User: The target is a bacterial DUF4160 domain-containing protein: MPTVLRKNGFRFHFYFADEFEPPHIHVEKGGNGCKFWLQPIGLSRNEGFKQHELNKIYHIIEENHGQLLAAWRTRFGHL

The starting binder is an antibody Fv: VH: QVQLQQPGAELVKPGASVKLSCKASGYTGGMPYIHWVKQRPGHGLEWIGEISLKRGGANYNEKIQKKATLTADKSSSTAFMQLSSLTSEDSAVYYCARDDHTPPFDVWGAGTTVTVSS VL: DILLTQSPAILSVSPGERVSFSCRASQSVINILHWYQQRTNGSPRLLIKYAKYLASGIPSRFSGSGSGTDFTLSINSVESEDIANYYCQQYFGFRATFGSGTKLEIK

Structure prediction before any mutation:
């Protein structure tokens, strides 16, 4: 799956999306993974990240929100 | 097509434990997530938790988290739920359902009826 | 957790009538709200995904609407096979929750 952003060892990437699924981003680091919604920003699913790591991920998403949404719309906007 | 196979019934004594299985078949790709749902007679649906068959990570409904333990065997494509310290309030139908990396549960098992009686 | 309140608990209608089911969320779930049908002695079946889109194989007499906190499932001409319990479900929040359900009865 294409990488959208790498920051602080986290890889932000897309996965498959349903035709009507809202904008979101997948994040992985070191065997852990999670999914965040982008509008509004919120945790959808967590696989192994601790709370302080989720907080870091949240802030990275906030700081790069426009870039992530633009990438989503470029990849899935035709759906 | 994807199917989830569950045993039909389990009869257990109070205080015992039971391990319920949910075997996925018909996949042509990676297996996403298995959810467990409890339904007592005459009651609605209660989400118990979910487990990733790929990674083994589980998330639980906090109201009932100490009753259930979710595990997975990736090689057999089987999810398990162990229910411990059973009481009559645990008598219910337990469904497994999958999500395919998206929130709706599009495939459900037939359910396992657990009866806790002395 | 996000609470889903379904009303009414029981709907009793005649065949061919239009019926609507209400689901209200304690906080916004955007459109991450799904509807399931459960017939007596059956497993739940996905009807509506993302508030308003029919799942595969679901008859067009079913429809869904709403966003945010207020959601509606409708059947525009009820058939006897629609006798069932109907549940809304959200998975926008970290953990899934189900509504309490609405039972549809046919007079």
């Amino acid at each position: 799956m294409p990488t959208v952003l790498r920051k602080n060892g986290f890889r932000f990437h897309f996965y498959f999306a349903d035709e009507f699924e809202p904008p979101h981003i997948h994040v992985e680091k070191g065997g852990n993974g999670c999914k965040f919604w982008l509008q509004p920003i919120g945790l959808s699913r967590n696989e192994g990240f601790k709370q302080h790591e989720l907080n870091k991920i949240y802030h990275i998403i906030e700081e790069n929100h426009g870039q992530l949404l633009a990438a989503w719309r470029t990849r899935f906007g035709h759906l | 097509q994807v199917q989830l196979q569950q045993p039909g019934a389990e009869l257990v004594k109070p205080g015992a434990s039971v391990k319920l299985s949910c075997k996925a078949s018909g996949y042509t790709g990676g297996m996403p997530y298995i959810h467990w749902v409890k339904q007592r007679p005459g009651h609605g649906l209660e989400w118990i938790g979910e487990i990733s068959l790929k990674r083994g990570g589980a998330n639980y409904n906090e109201k009932i988290q100490k009753k259930a333990t979710l595990t997975a065997d990736k090689s057999s494509s089987t999810a398990f739920m162990q229910l411990s310290s059973l009481t009559s309030e645990d008598s219910a139908v337990y469904y497994c359902a999958r999500d395919d990396h998206t929130p709706p549960f599009d495939v459900w098992g037939a359910g396992t009826t657990v009866t806790v009686s002395s | 957790d996000i609470l889903l309140t379904q009303s009414p608990a029981i709907l009793s209608v005649s065949p061919g009538e239009r019926v609507s089911f209400s689901c209200r969320a304690s906080q916004s779930v955007i459109n991450i709200l799904h509807w399931y049908q459960q017939r007596t002695n059956g497993s739940p079946r996905l009807l509506i995904k993302y508030a308003k889109y029919l799942a595969s194989g679901i008859p067009s007499r079913f429809s869904g609407s709403g966003s945010g906190t207020d959601f509606t499932l409708s059947i525009n001409s009820v058939e006897s096979e629609d006798i069932a319990n109907y549940y809304c479900q959200q998975y926008f929040g970290f953990r899934a929750t189900f509504g309490s359900g609405t039972k549809l009865e046919i007079k």

How does it sit?

Expert: Heavy Glu50 and Asp99 form salt bridges with target Arg45, heavy Arg55 pairs with target Glu28 and Glu47, and heavy Tyr33 lies against target Arg45 and Glu47. Light Tyr50 covers the target loop from Asp18 to Pro22, while light Phe92 rests on target Trp37 and Pro40. Numbering runs sequentially along each chain.

All structures and outcomes here are predicted, not measured. Each mutant is compared with the reference, the best design so far.

User: Suppose valine goes in place of light Phe92. What happens to binding?

Expert: It probably weakens. Phenylalanine covers target Trp37 and Pro40, and valine may be too small to do so. The mutant cannot be placed reliably, so its contacts are unknown.

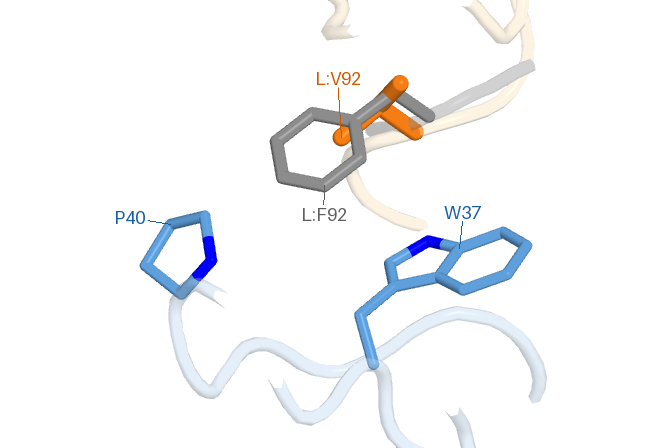
Valine in place of light Phe92 near target Trp37 and Pro40, with the old side chain gray, the new orange and the target's residues blue. In every panel, a dashed line is a polar contact in that particular model; the description keeps to bonds found in a majority of the models.

User: Could valine in place of light Tyr50, with phenylalanine in place of light Tyr53, cost some grip?

Expert: Yes, the predicted grip loosens. Tyr50 spans target Asp18, Phe20, Glu21 and Pro22, and Tyr53 also meets Phe20. Losing a broad ring may matter, but the mutant's position is uncertain and neither substitution is isolated.

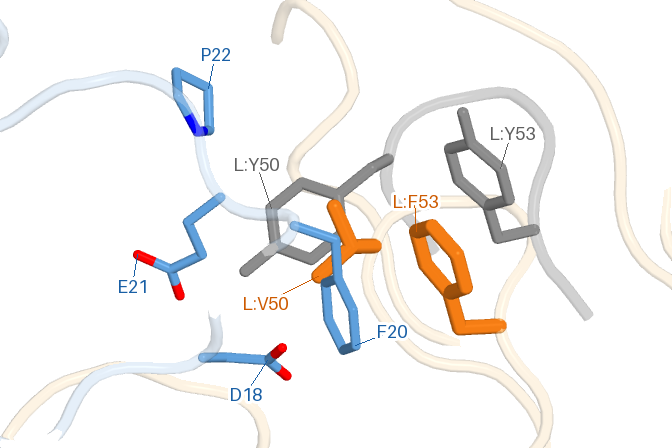
Valine and phenylalanine in place of light Tyr50 and Tyr53, near target Asp18, Phe20, Glu21 and Pro22.

User: What is predicted for aspartate in place of heavy Met31, with glutamate in place of heavy Asp99?

Expert: Complex formation is predicted to be favoured, and both carry forward. Asp31 grazes target Tyr15, where methionine has no lasting contact. Glu99 keeps the bridge to target Arg45, perhaps at a more comfortable reach, though light Lys49 loses its bridge to target Asp18. Either substitution could be responsible.

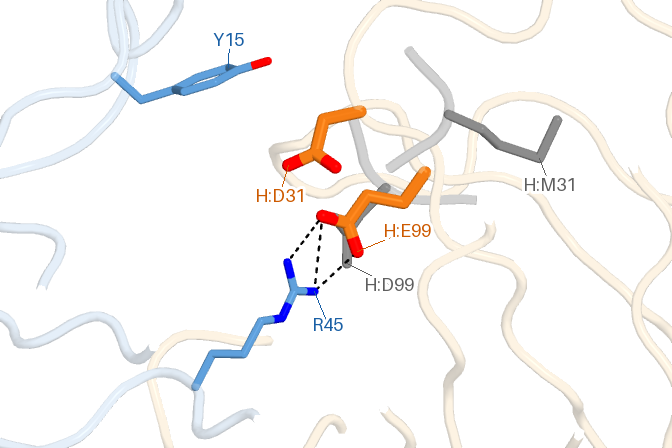
Aspartate and glutamate in place of heavy Met31 and Asp99, with target Tyr15 and Arg45.

User: Suppose tyrosine goes in place of heavy Asp31, and valine in place of light Phe92?

Expert: Binding would probably weaken. Tyr31 lies more fully against target Tyr15, but Val92 loses the side-chain contact with target Trp37, keeping only the backbone hydrogen bond. Valine's earlier result makes it the likelier cause.

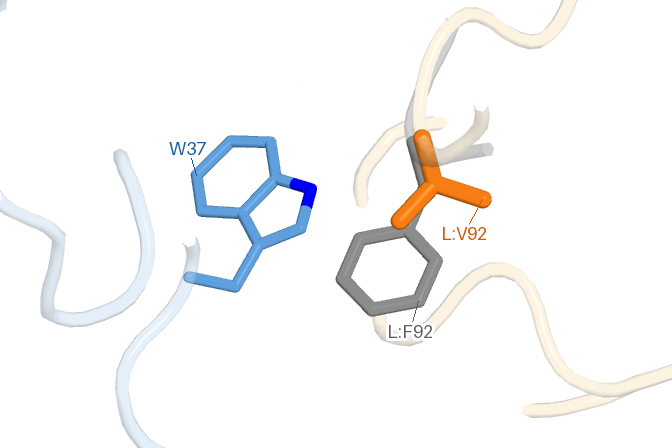
Valine in place of light Phe92, beside target Trp37.

User: Could threonine in place of heavy Ser52, with lysine in place of heavy Arg55, loosen the hold?

Expert: Yes, a looser hold is expected. Position 52 still only brushes target Glu47, and lysine retains the salt bridge to it. Arginine's broader charged group may suit that carboxylate better, but the contacts do not settle the cause.

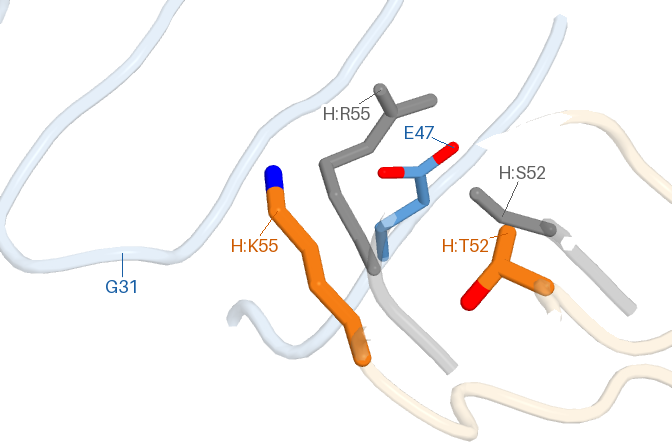
Threonine and lysine in place of heavy Ser52 and Arg55, near target Gly31 and Glu47.

User: Predict the outcome of leucine in place of heavy Tyr33, with phenylalanine in place of light Tyr53.

Expert: The complex is predicted to be disfavoured. Leucine still touches target Arg45 and Glu47 but cannot hydrogen-bond to Glu47, and heavy Glu50 now sits near that like charge. Phe53 stays against target Phe20. The lost bond is a plausible cause, though unproven in this pair.

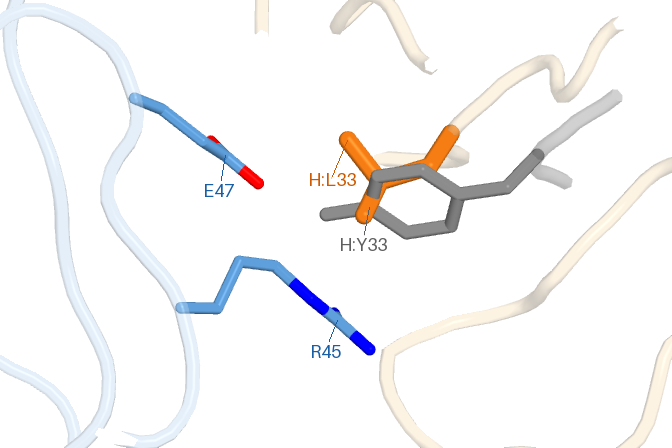
Leucine in place of heavy Tyr33, with target Arg45 and Glu47.

User: What would aspartate in place of heavy Glu50 do?

Expert: It would likely weaken binding. The salt bridge to target Arg45 survives, so the contacts offer no explanation. The shorter side chain may reach it less comfortably.

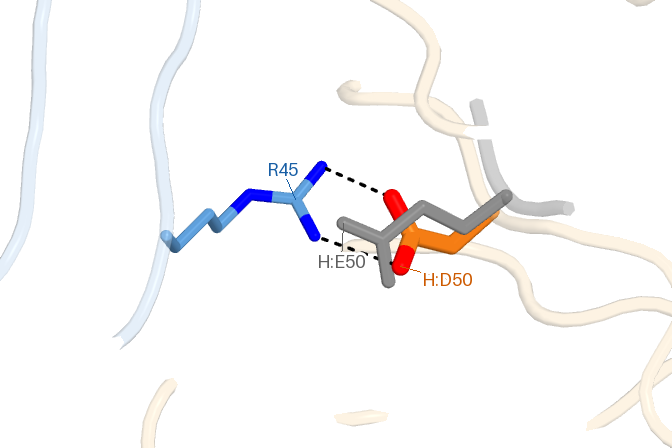
Aspartate in place of heavy Glu50, facing target Arg45.

User: Could threonine in place of light Phe94 cost some grip?

Expert: No, the modelled grip tightens, and this becomes the reference. Phenylalanine touches target Leu43, Arg45 and Asn46, whereas threonine keeps only Leu43. Light Tyr91 loses its hydrogen bond to target Arg45, but light Asn31 meets target Pro22 and light Lys49 regains target Asp18. Removing the ring may let the light chain settle better.

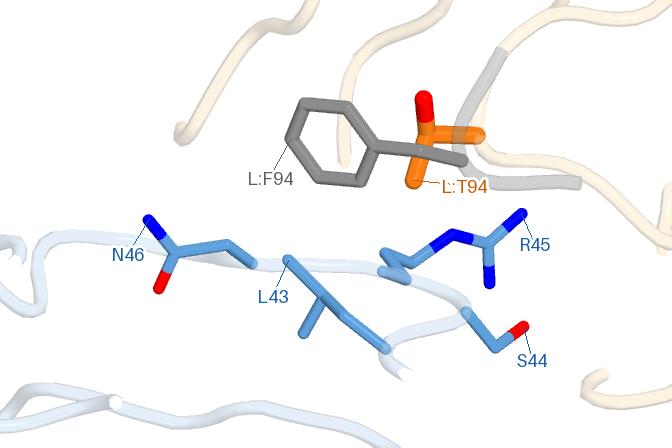
Threonine in place of light Phe94, beside target Leu43, Ser44, Arg45 and Asn46.

User: What is the forecast for aspartate in place of light Tyr91?

Expert: Complex formation is predicted to suffer. Tyrosine skims target Trp37 and Arg45, while aspartate skims only Trp37 and makes no bridge to the arginine. Light Ile30 and Asn31 also leave target Pro22. A short acid may fill this space poorly.

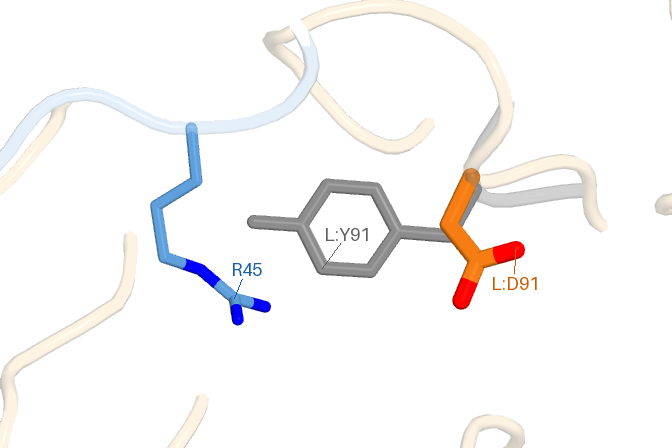
Aspartate in place of light Tyr91, near target Arg45.

User: Suppose valine goes in place of light Ile32?

Expert: Binding would likely improve, so valine stays. Both side chains nestle against target Pro22 and Trp37. Light Ile30 loses target Pro22, and heavy His101 loses a bond to the target Phe16 backbone. These contacts do not explain the gain, though the smaller group may fit more easily.

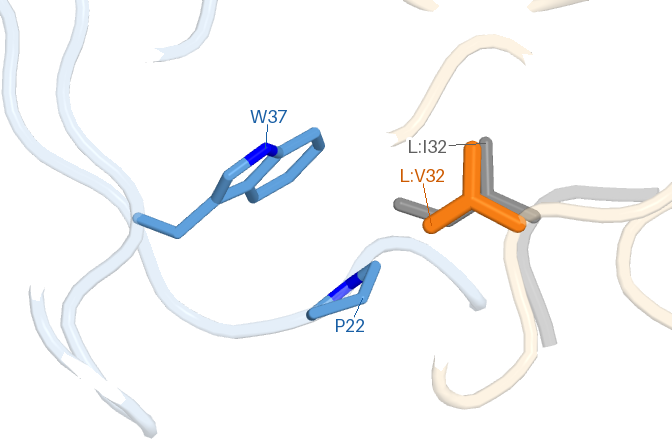
Valine in place of light Ile32, against target Pro22 and Trp37.

User: Could serine in place of heavy Thr102 loosen the grip?

Expert: No, the predicted grip stays about the same, so threonine remains. Serine trades contact with target Asp18 for a hydrogen bond to target Glu21, and heavy His101 regains its backbone bond. The changes may balance out.

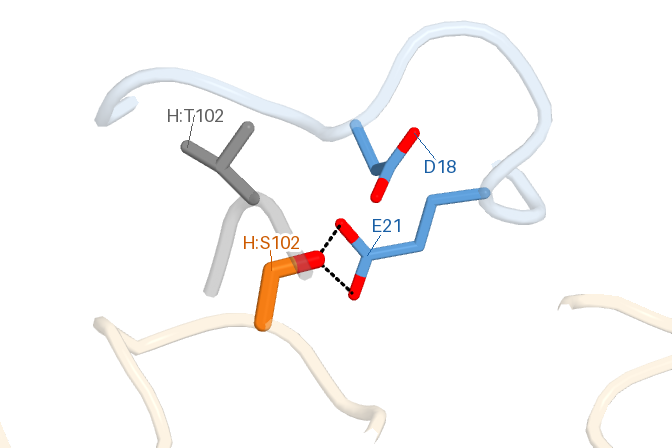
Serine in place of heavy Thr102 near target Asp18 and Glu21, with the old binder overlaid on the new pose.

User: Predict the effect of glutamine in place of light Thr94.

Expert: Complex formation is predicted to be essentially unaffected, and the reference stands. Glutamine touches target Leu43 as threonine does, while heavy Thr102 slips off target Asp18. Position 94 seems to accept polar side chains of differing length.

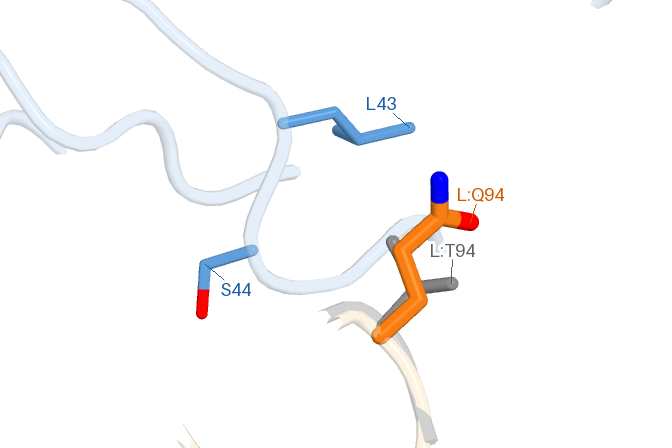
Glutamine in place of light Thr94, near target Leu43 and Ser44.

User: What happens with serine in place of light Tyr50 and leucine in place of light Phe92?

Expert: Binding probably weakens. Serine touches target Phe20 and bonds to its backbone, but gives up tyrosine's contacts with target Asp18 and Glu21. Light Lys49 also loses its salt bridge. Leucine keeps phenylalanine's contacts with target Trp37, so suspicion falls on position 50, without proof.

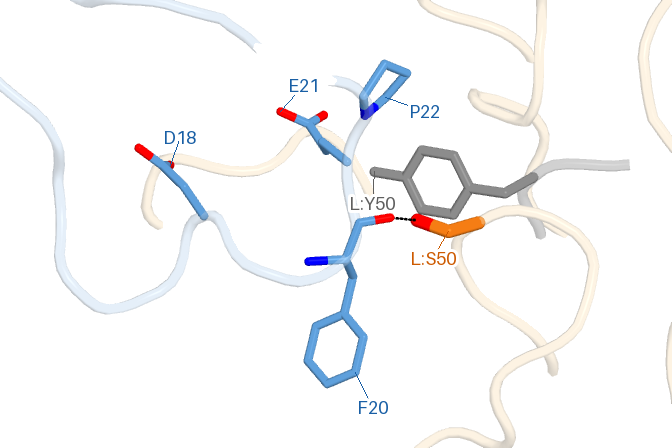
Serine in place of light Tyr50, by target Asp18, Phe20, Glu21 and Pro22.

User: Could asparagine in place of heavy Pro103, with methionine in place of light Ala55, cost some grip?

Expert: No, the computed grip tightens, and both are kept. Neither position contacts the target consistently, before or after. Elsewhere, heavy Ser52 bonds to target Glu47 and heavy Arg55 engages target Glu28 and Asn32, while light Tyr50 leaves target Asp18. The effect appears indirect, perhaps through loop shape, and cannot be assigned to either substitution.

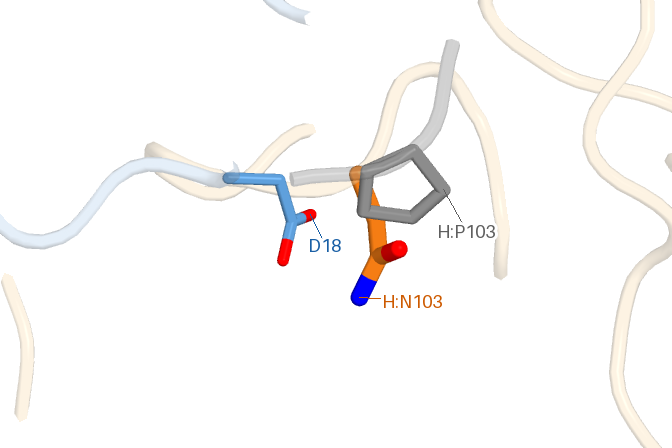
Asparagine in place of heavy Pro103, shown with target Asp18.

User: What is expected from histidine in place of light Tyr91, with threonine in place of light Gly93?

Expert: Predicted complex formation hardly changes, so neither is kept. Tyrosine now rests on target Arg45, whereas histidine only brushes it and target Trp37. Position 93 grazes target Ser44 either way. Light Thr94 gains contact with that serine, perhaps offsetting the packing heavy Glu50 and Arg55 lose.

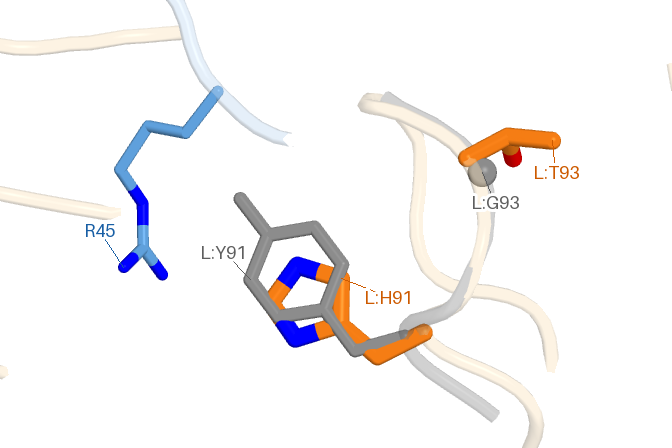
Histidine and threonine in place of light Tyr91 and Gly93, near target Arg45.

User: Which design is best overall?

Expert: The one carrying heavy Asp31, Glu99 and Asn103 with light Val32, Met55 and Thr94: VH: QVQLQQPGAELVKPGASVKLSCKASGYTGGDPYIHWVKQRPGHGLEWIGEISLKRGGANYNEKIQKKATLTADKSSSTAFMQLSSLTSEDSAVYYCAREDHTNPFDVWGAGTTVTVSS VL: DILLTQSPAILSVSPGERVSFSCRASQSVINVLHWYQQRTNGSPRLLIKYAKYLMSGIPSRFSGSGSGTDFTLSINSVESEDIANYYCQQYFGTRATFGSGTKLEIK

It is predicted to bind far better than the start, with a confidently modelled interface.

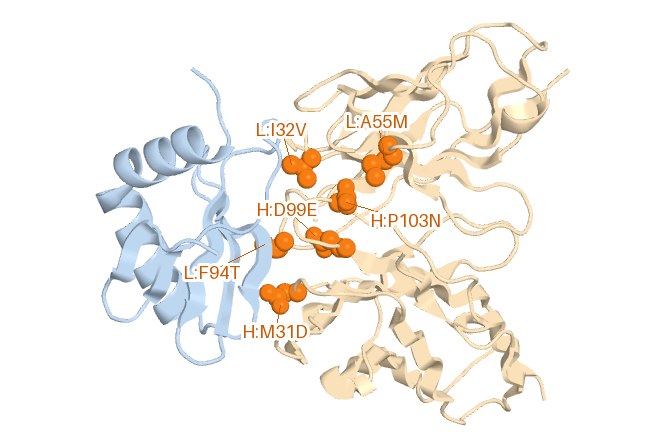
The final complex, with the target pale blue, the binder pale orange and side chains differing from the start as orange spheres.

User: What does this target want from a binder?

Expert: The predictions favour glutamates at heavy 50 and 99 around target Arg45, with heavy Tyr33, Ser52 and Arg55 offering hydrogen bonds and positive charge to target Glu47. Heavy Asp31 bonds to target Tyr15 in the final model. On the light chain, they favour Tyr50 over the target's Phe20 loop, compact Val32 against target Pro22 and Trp37, Phe92 on that tryptophan, and a polar residue at 94 beside target Leu43.

They disfavour aspartate at heavy 50 or light 91, valine at light 92 and phenylalanine at light 94. Shrinking light Tyr50 or replacing heavy Tyr33 or Arg55 also looks risky, though that evidence comes only from paired substitutions.